The binder covers a largely hydrophobic patch of helices and loops, edged with charged side chains, on a STAS domain-containing protein from Streptomyces. It is a 76-residue minibinder that presents two helices and a loop to this surface.

Target sequence: MYLSNYHIADRLVIEVPEIIDIANTGQVAAGLEDLLRAPAANGVVIDLRAPIITVAGLQTLLSCQRTAREHGVTLSVAADRPMVRKAFRLTGVHRTIPVHSSLADALAAA

Starting binder: MNSEAEELIYVLVLANIRYLREKKKSGFSEKEIEKIIKKFLKEAKKFLKENSDLNDEDLKIDESEFISFIERKVNQ

Computed backbone of the complex, before any changes:
């Protein structure tokens, strides 16, 4: 699956505009992992724009974090929707993957 | 019952609504749809237990009420 992406300074931003669900998680994961293997950047920010997230979505992001670590690349998430950030917090995923309320905050924290 | 945890469980399962509607449209019976909903509920609880401080008491939910709610959304 093609995922829109661009560089800002030394970071690669990858846009994920849709809900990651059981039907698309394989395609989304493949797209993310392709970019993570050669980001041409010191770090990656995944920009989650969907209003909600599934278990499949959270599992995809955890898999991406493992891939990023394997390639020596930092990974963080920008999630502007409160329910997505709440899902990170209540599941504990925020302890593994930094999550920010905006892309600007995610880029500034690196 | 933790009300934030219950809300999250509802959200995590409802986020698969497109998949559930597609299965119904493809000819899955109500019983087959119910089985999938139960699987998603079990997966959501397992994920929360494995990745959070939430315990079984925090994740206790009326399964019959939950399934009825999701099925109503599938049928909308």
């Amino acid at each position: 699956m093609y995922l829109s992406n661009y560089h800002i300074a030394d970071r690669l931003v990858i846009e994920v505009p849709e809900i990651i669900d059981i039907a698309n998680t394989g395609q989304v994961a493949a797209g993310l992992e392709d970019l993570l293997r050669a980001p041409a950047a010191n770090g990656v920010v995944i920009d989650l724009r969907a209003p909600i997230i599934t278990v499949a979505g959270l599992q995809t992001l955890l898999s991406c974090q493992r891939t990023a670590r394997e390639h020596g690349v930092t990974l963080s998430v920008a999630a502007d929707r409160p329910m997505v950030r709440k899902a990170f917090r209540l599941t504990g995923v925020h302890r593994t993957i930094p999550v920010h309320s905006s892309l600007a905050d995610a880029l500034a924290a690196a | 019952m933790n009300s934030e945890a219950e809300e999250l469980i509802y959200v995590l399962v409802l986020a698969n609504i497109r998949y559930l509607r597609e299965k119904k449209k493809s000819g899955f019976s109500e019983k087959e749809i119910e089985k999938i909903i139960k699987k998603f509920l079990k997966e959501a609880k397992k994920f929360l237990k494995e990745n959070s401080d939430l315990n079984d008491e925090d994740l206790k939910i009326d399964e019959s009420e939950f399934i009825s709610f999701i099925e109503r959304k599938v049928n909308q």

All structures and judgments of binding here are computed, not measured. Swaps always name binder residues, and each variant is built on and compared with the template, the best design so far.

## Variant 1: L12Y

Q: Does L12Y bring about stronger predicted binding than the template's?

A: No, it weakens sharply. L12, on the binder's first helix, rests against target T54 and V55. With tyrosine, no reliable complex emerges, perhaps because the ring is too bulky.

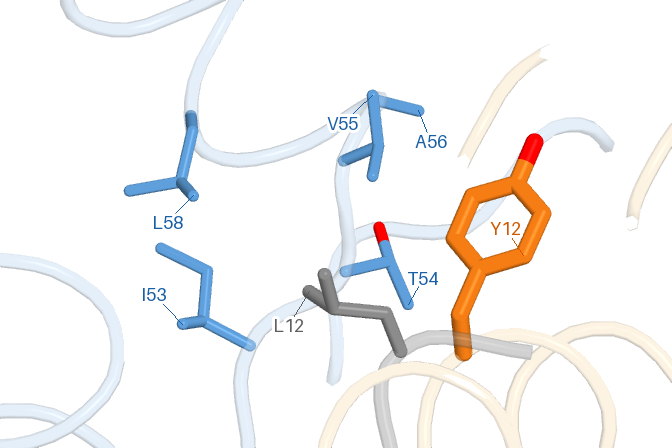
L12Y beside target I53, T54, V55, A56 and L58, with the old side chain gray, the new orange and the target's residues blue. The close-ups each come from a single predicted structure, whose polar contacts are dashed; some don't hold up in repeat predictions, and the text doesn't count them.

## Variant 2: A44S

Q: Any predicted binding penalty from A44S?

A: None, and no bonus either. Alanine and serine both just graze target V55 from the binder's second helix, so the added hydroxyl seems to matter little.

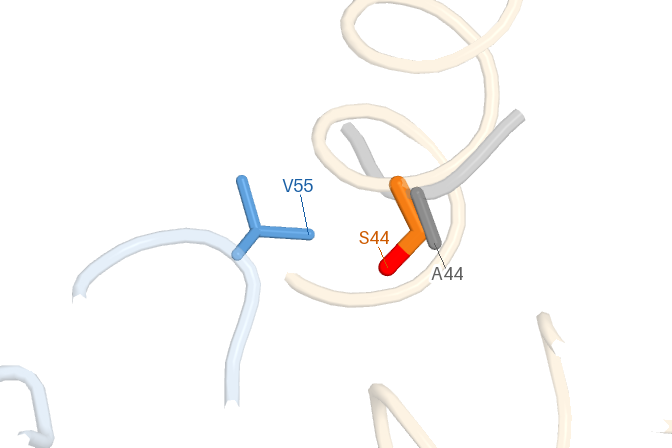
A44S beside target V55.

## Variant 3: L48G

Q: Is L48G a predicted improvement over the template?

A: No, it's a step backward. The second-helix leucine lies against target T91, and without it the binder's placement becomes uncertain. Glycine removes that packing and may loosen the helix.

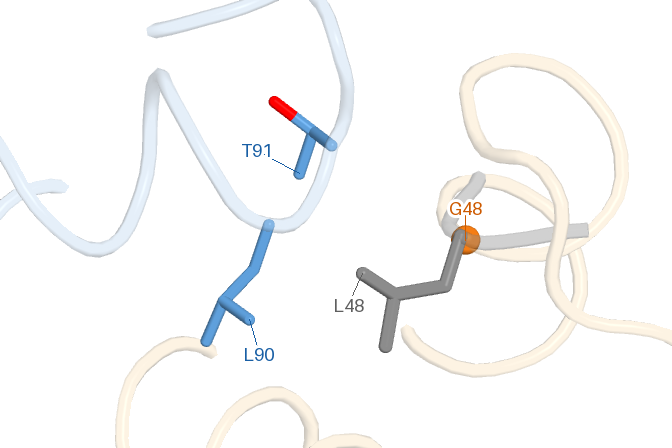
L48G beside target L90 and T91.

## Variant 4: V11A+L54T

Q: What is the expected binding outcome of V11A+L54T?

A: Likely much impaired. In the template, binder V11 meets target I52 and M83, while the binder's loop residue L54 brushes target L90. The variant finds no dependable pose. Both swaps remove hydrophobic surface, so either could be responsible.

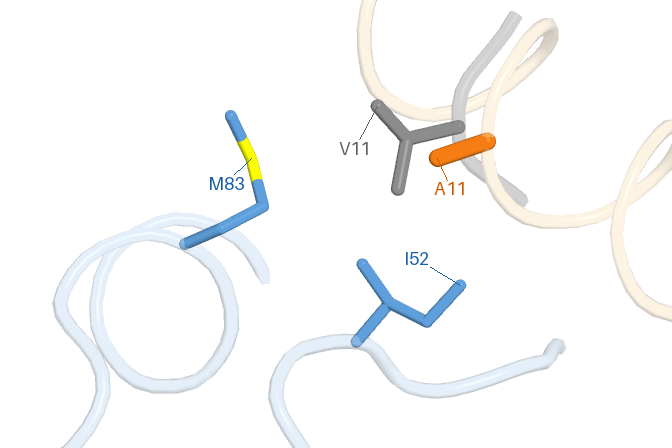
V11A beside target I52 and M83, with the variant laid onto the earlier design's pose.

## Variant 5: L8I

Q: In which direction does L8I move predicted binding?

A: Upward. Isoleucine keeps leucine's first-helix contacts with target A87 and L90, while binder E4 loses its packing and salt bridge with target K86. The contacts don't explain the gain, though a branch nearer the backbone may fit better. L8I enters the template.

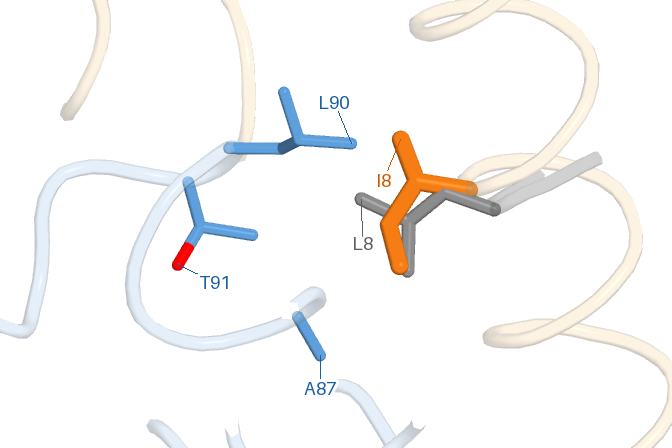
L8I beside target A87, L90 and T91.

## Variant 6: F40Y

Q: If we introduce F40Y, should we expect the binder to improve?

A: No, expect a decline. Both rings reach target I22 from the second helix, so no lost contact accounts for it. The hydroxyl may be poorly suited to these nonpolar surroundings.

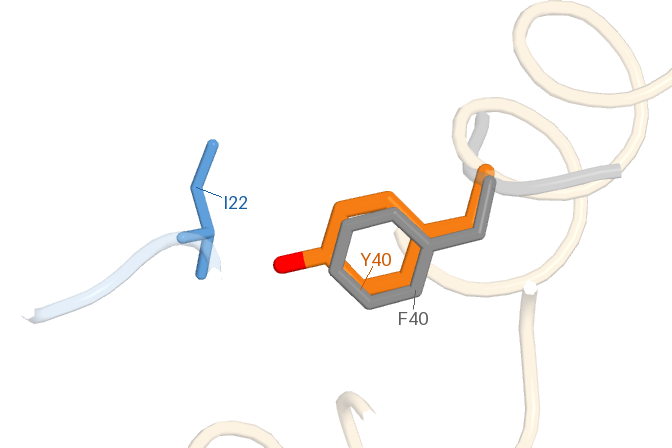
F40Y beside target I22.

## Variant 7: A15G

Q: Does A15G strengthen predicted binding?

A: Yes, greatly. Alanine presses on target I52 and T54, whereas glycine only skims these and target I19 and D21. Binder E7, I8 and L12 gain packing against target M83, K86 and I53, respectively. Removing the methyl plausibly lets the first helix settle closer. A15G is carried forward.

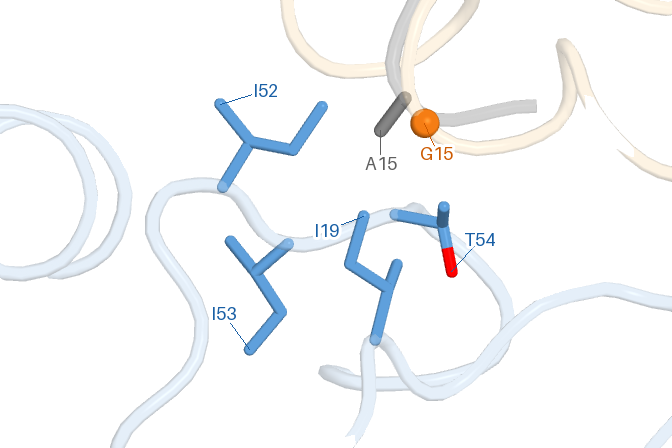
A15G beside target I19, I52, I53 and T54.

## Variant 8: F47W

Q: Does F47W carry a predicted binding penalty?

A: Yes, a large one. Binder F47 nestles among target V55, L58, Q59, L62, T91 and V93. Tryptophan loses V93, and binder S52 comes off target T91. Despite new packing by binder E4 and L48, the larger ring seems to fit this pocket badly.

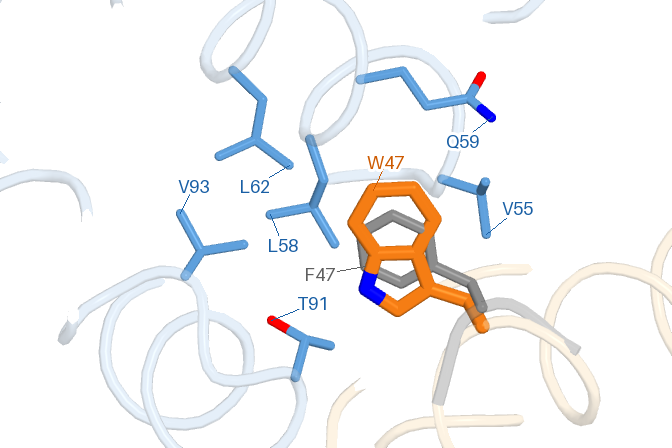
F47W among target V55, L58, Q59, L62, T91 and V93.

## Variant 9: L12Q+Y19V

Q: Is L12Q+Y19V an improvement in predicted binding?

A: No, it's a long step backward. Glutamine trades leucine's packing on target I53 for hydrogen bonds to the backbone of target I53 and V55. Valine, further along the first helix, retains target I22 and adds D21. Burying an amide or losing the aromatic ring could each outweigh the new contacts.

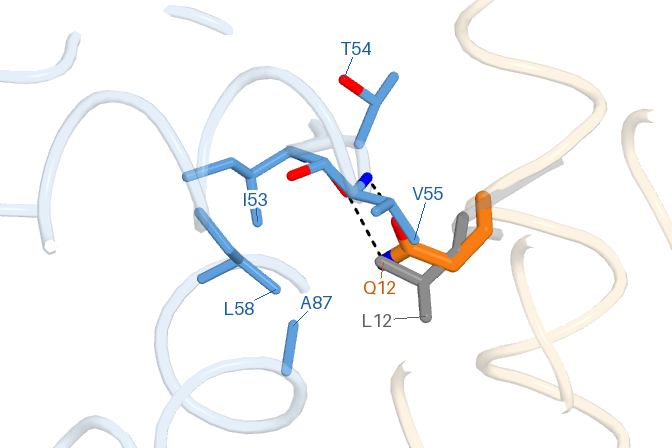
L12Q beside target I53, T54, V55, L58 and A87.

## Variant 10: N51Q+S52Q

Q: How is N51Q+S52Q expected to bind relative to the template?

A: Likely far worse. Where the second helix ends, binder Q51 keeps the backbone hydrogen bond to target R95 and adds packing on target T91. Binder Q52 retains serine's T91 contact, reaches target L90 and hydrogen-bonds to the backbone of target R89 and L90. These gains leave the decline unexplained, though longer side chains may strain the turn.

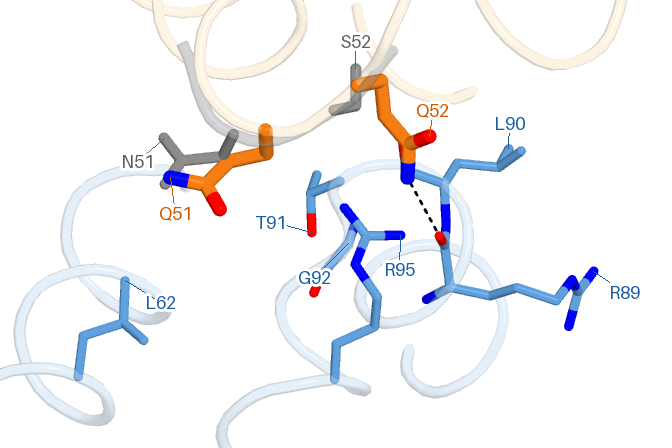
N51Q+S52Q beside target L62, R89, L90, T91, G92 and R95.

## Variant 11: M1P

Q: Which way does predicted binding shift with M1P?

A: Neither way appreciably. At the binder's N-terminus, neither methionine nor proline makes lasting contact with the target.

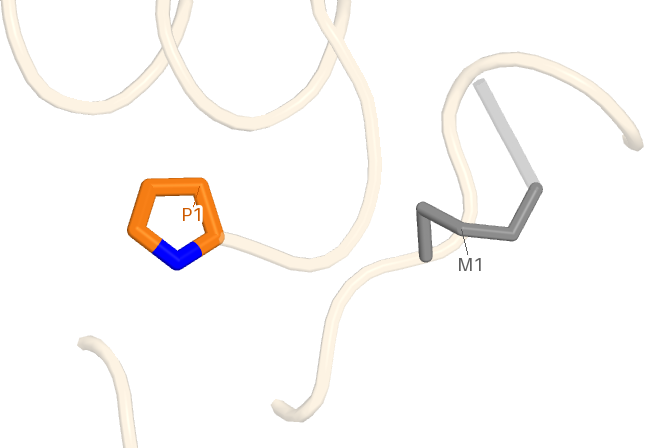
M1P, with the old binder laid onto the new pose and no target residue close enough to draw.

## Variant 12: I8W

Q: Should we expect an improvement from I8W?

A: No, expect a steep decline. Binder I8 fits against target K86, A87 and L90, but tryptophan leaves the complex without a trustworthy arrangement. Its rings probably need more room than this site offers.

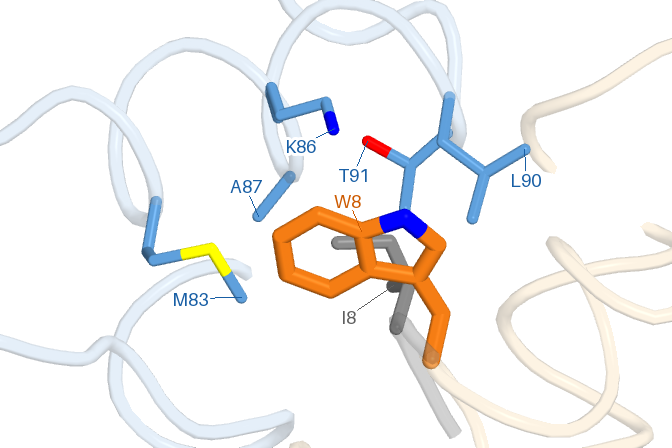
I8W beside target M83, K86, A87, L90 and T91.

## Variant 13: I36L

Q: Does I36L bring about stronger predicted binding?

A: No, it roughly matches the template. Neither residue engages the target steadily from this second-helix position, and their similar chemistry presumably preserves the fold.

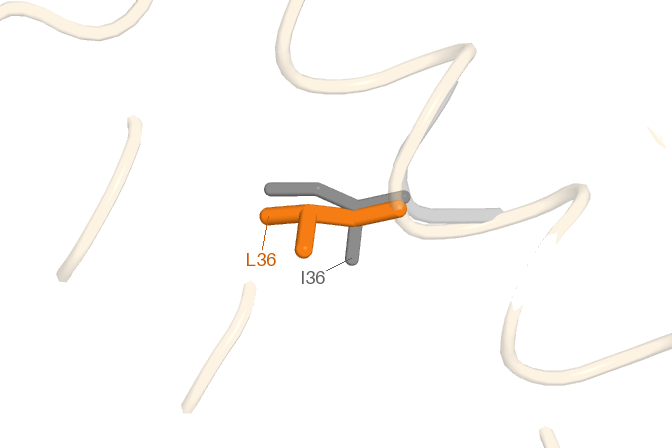
I36L, with no target residue close enough to draw.

## Variant 14: A44G

Q: Any predicted binding penalty from A44G?

A: Yes, a penalty. Glycine grazes target V55 just as alanine does, so the contacts offer no explanation. Since serine is tolerated, the position may need a small side chain to steady the helix.

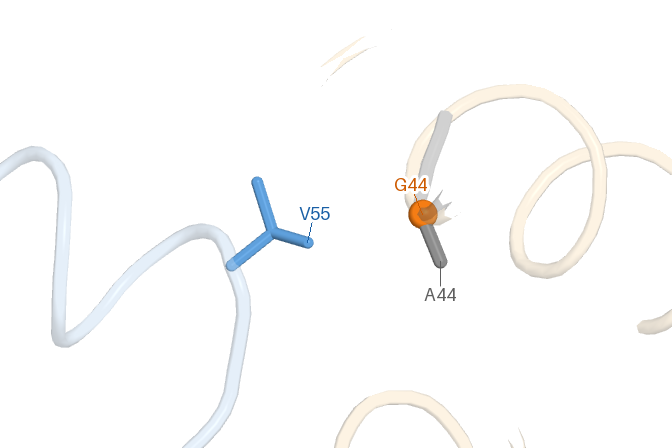
A44G beside target V55.

## Variant 15: E7A+N16D

Q: Is E7A+N16D predicted to improve on the template?

A: No, it's a major setback. On the first helix, alanine gives up glutamate's salt bridge with target K86 and packing on target M83. Aspartate preserves asparagine's packing and backbone hydrogen bond at target I22, but puts negative charge near target D21. Binder L12 also loses target I53. Either charge change could be costly.

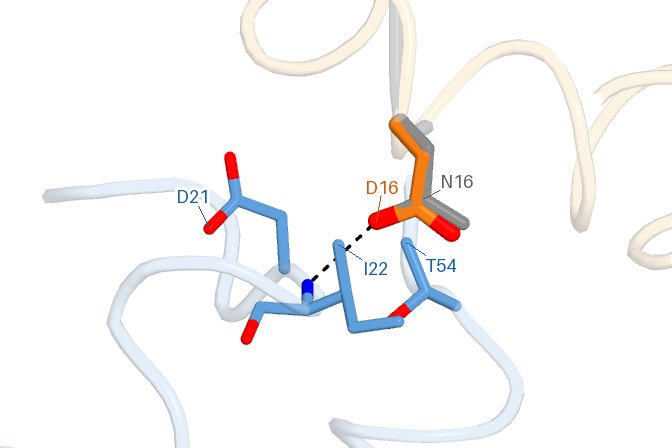
N16D beside target D21, I22 and T54.

## Variant 16: A44S+L54F

Q: What is the expected binding outcome of A44S+L54F?

A: Likely improved. Serine still grazes target V55, and phenylalanine takes over leucine's packing on target L90. Binder S52 gains a backbone-to-backbone hydrogen bond with target T91, although binder E4, E7 and I8 lose contacts with target R89, M83 and K86, respectively. A44S alone is neutral on an earlier template, which points to L54F, perhaps through seating the loop better, but L54F is never tested alone. Both swaps join the template.

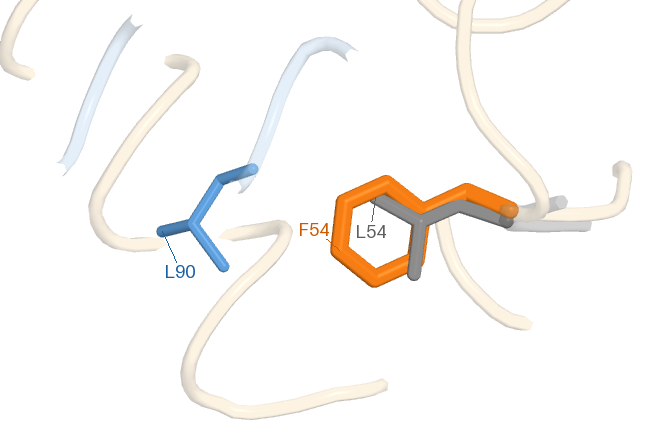
L54F beside target L90.

## Variant 17: I8V

Q: In which direction does I8V move predicted binding?

A: There is no clear change. Valine keeps the contacts with target A87 and L90, and binder E7 gains packing on target K86. Valine shares isoleucine's early branch, which may be what suits this site. The template keeps isoleucine.

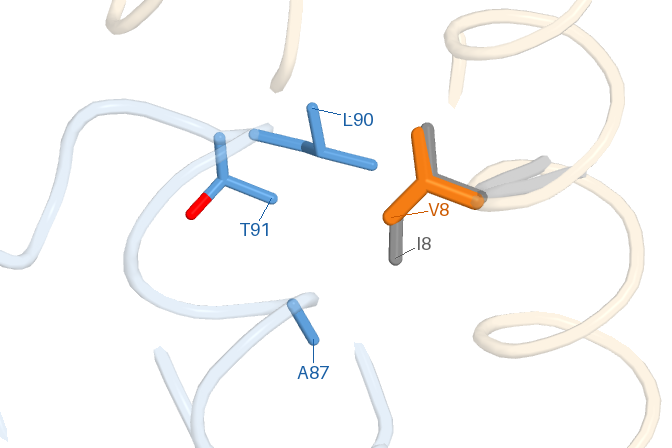
I8V beside target A87, L90 and T91.

## What this target wants

The best design carries L8I+A15G+A44S+L54F and is predicted to bind far better than the start, with a confidently modelled interface.

Best binder: MNSEAEEIIYVLVLGNIRYLREKKKSGFSEKEIEKIIKKFLKESKKFLKENSDFNDEDLKIDESEFISFIERKVNQ

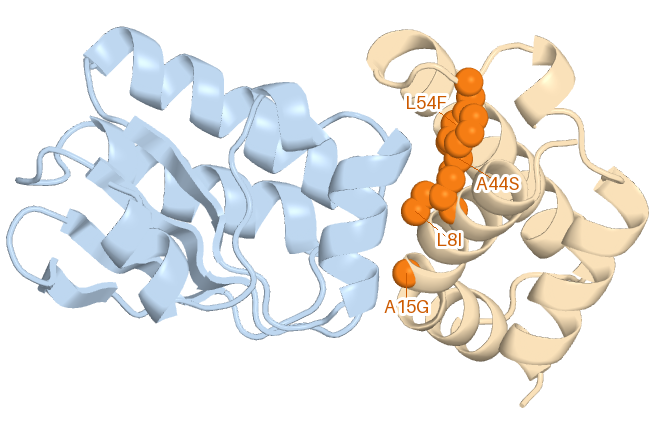
The whole final complex, with the target pale blue, the binder pale orange and side chains that differ from the start as orange spheres.

The predictions favor closely fitted hydrophobic groups. On the binder's first helix, that means isoleucine or valine at 8 against target A87 and L90, leucine at 12 against target T54 and V55, and glycine at 15, apparently for clearance. On the second, they favor phenylalanine at 40 against target I22, alanine or serine at 44, phenylalanine at 47 in the pocket around target L58, and leucine at 48 against target T91.

Paired swaps give more tentative support to binder V11, Y19 and F54 for packing, E7 opposite target K86, a neutral N16 near target D21, and the short N51 and S52 at the turn. Binder R18 and D53 form modelled salt bridges with target D21 and R95 but are untested.

The predictions argue against larger aromatic groups at binder positions 8, 12 and 47, tyrosine at 40, and glycine at 44 or 48. Extra hydrogen bonds alone do not ensure better predicted binding.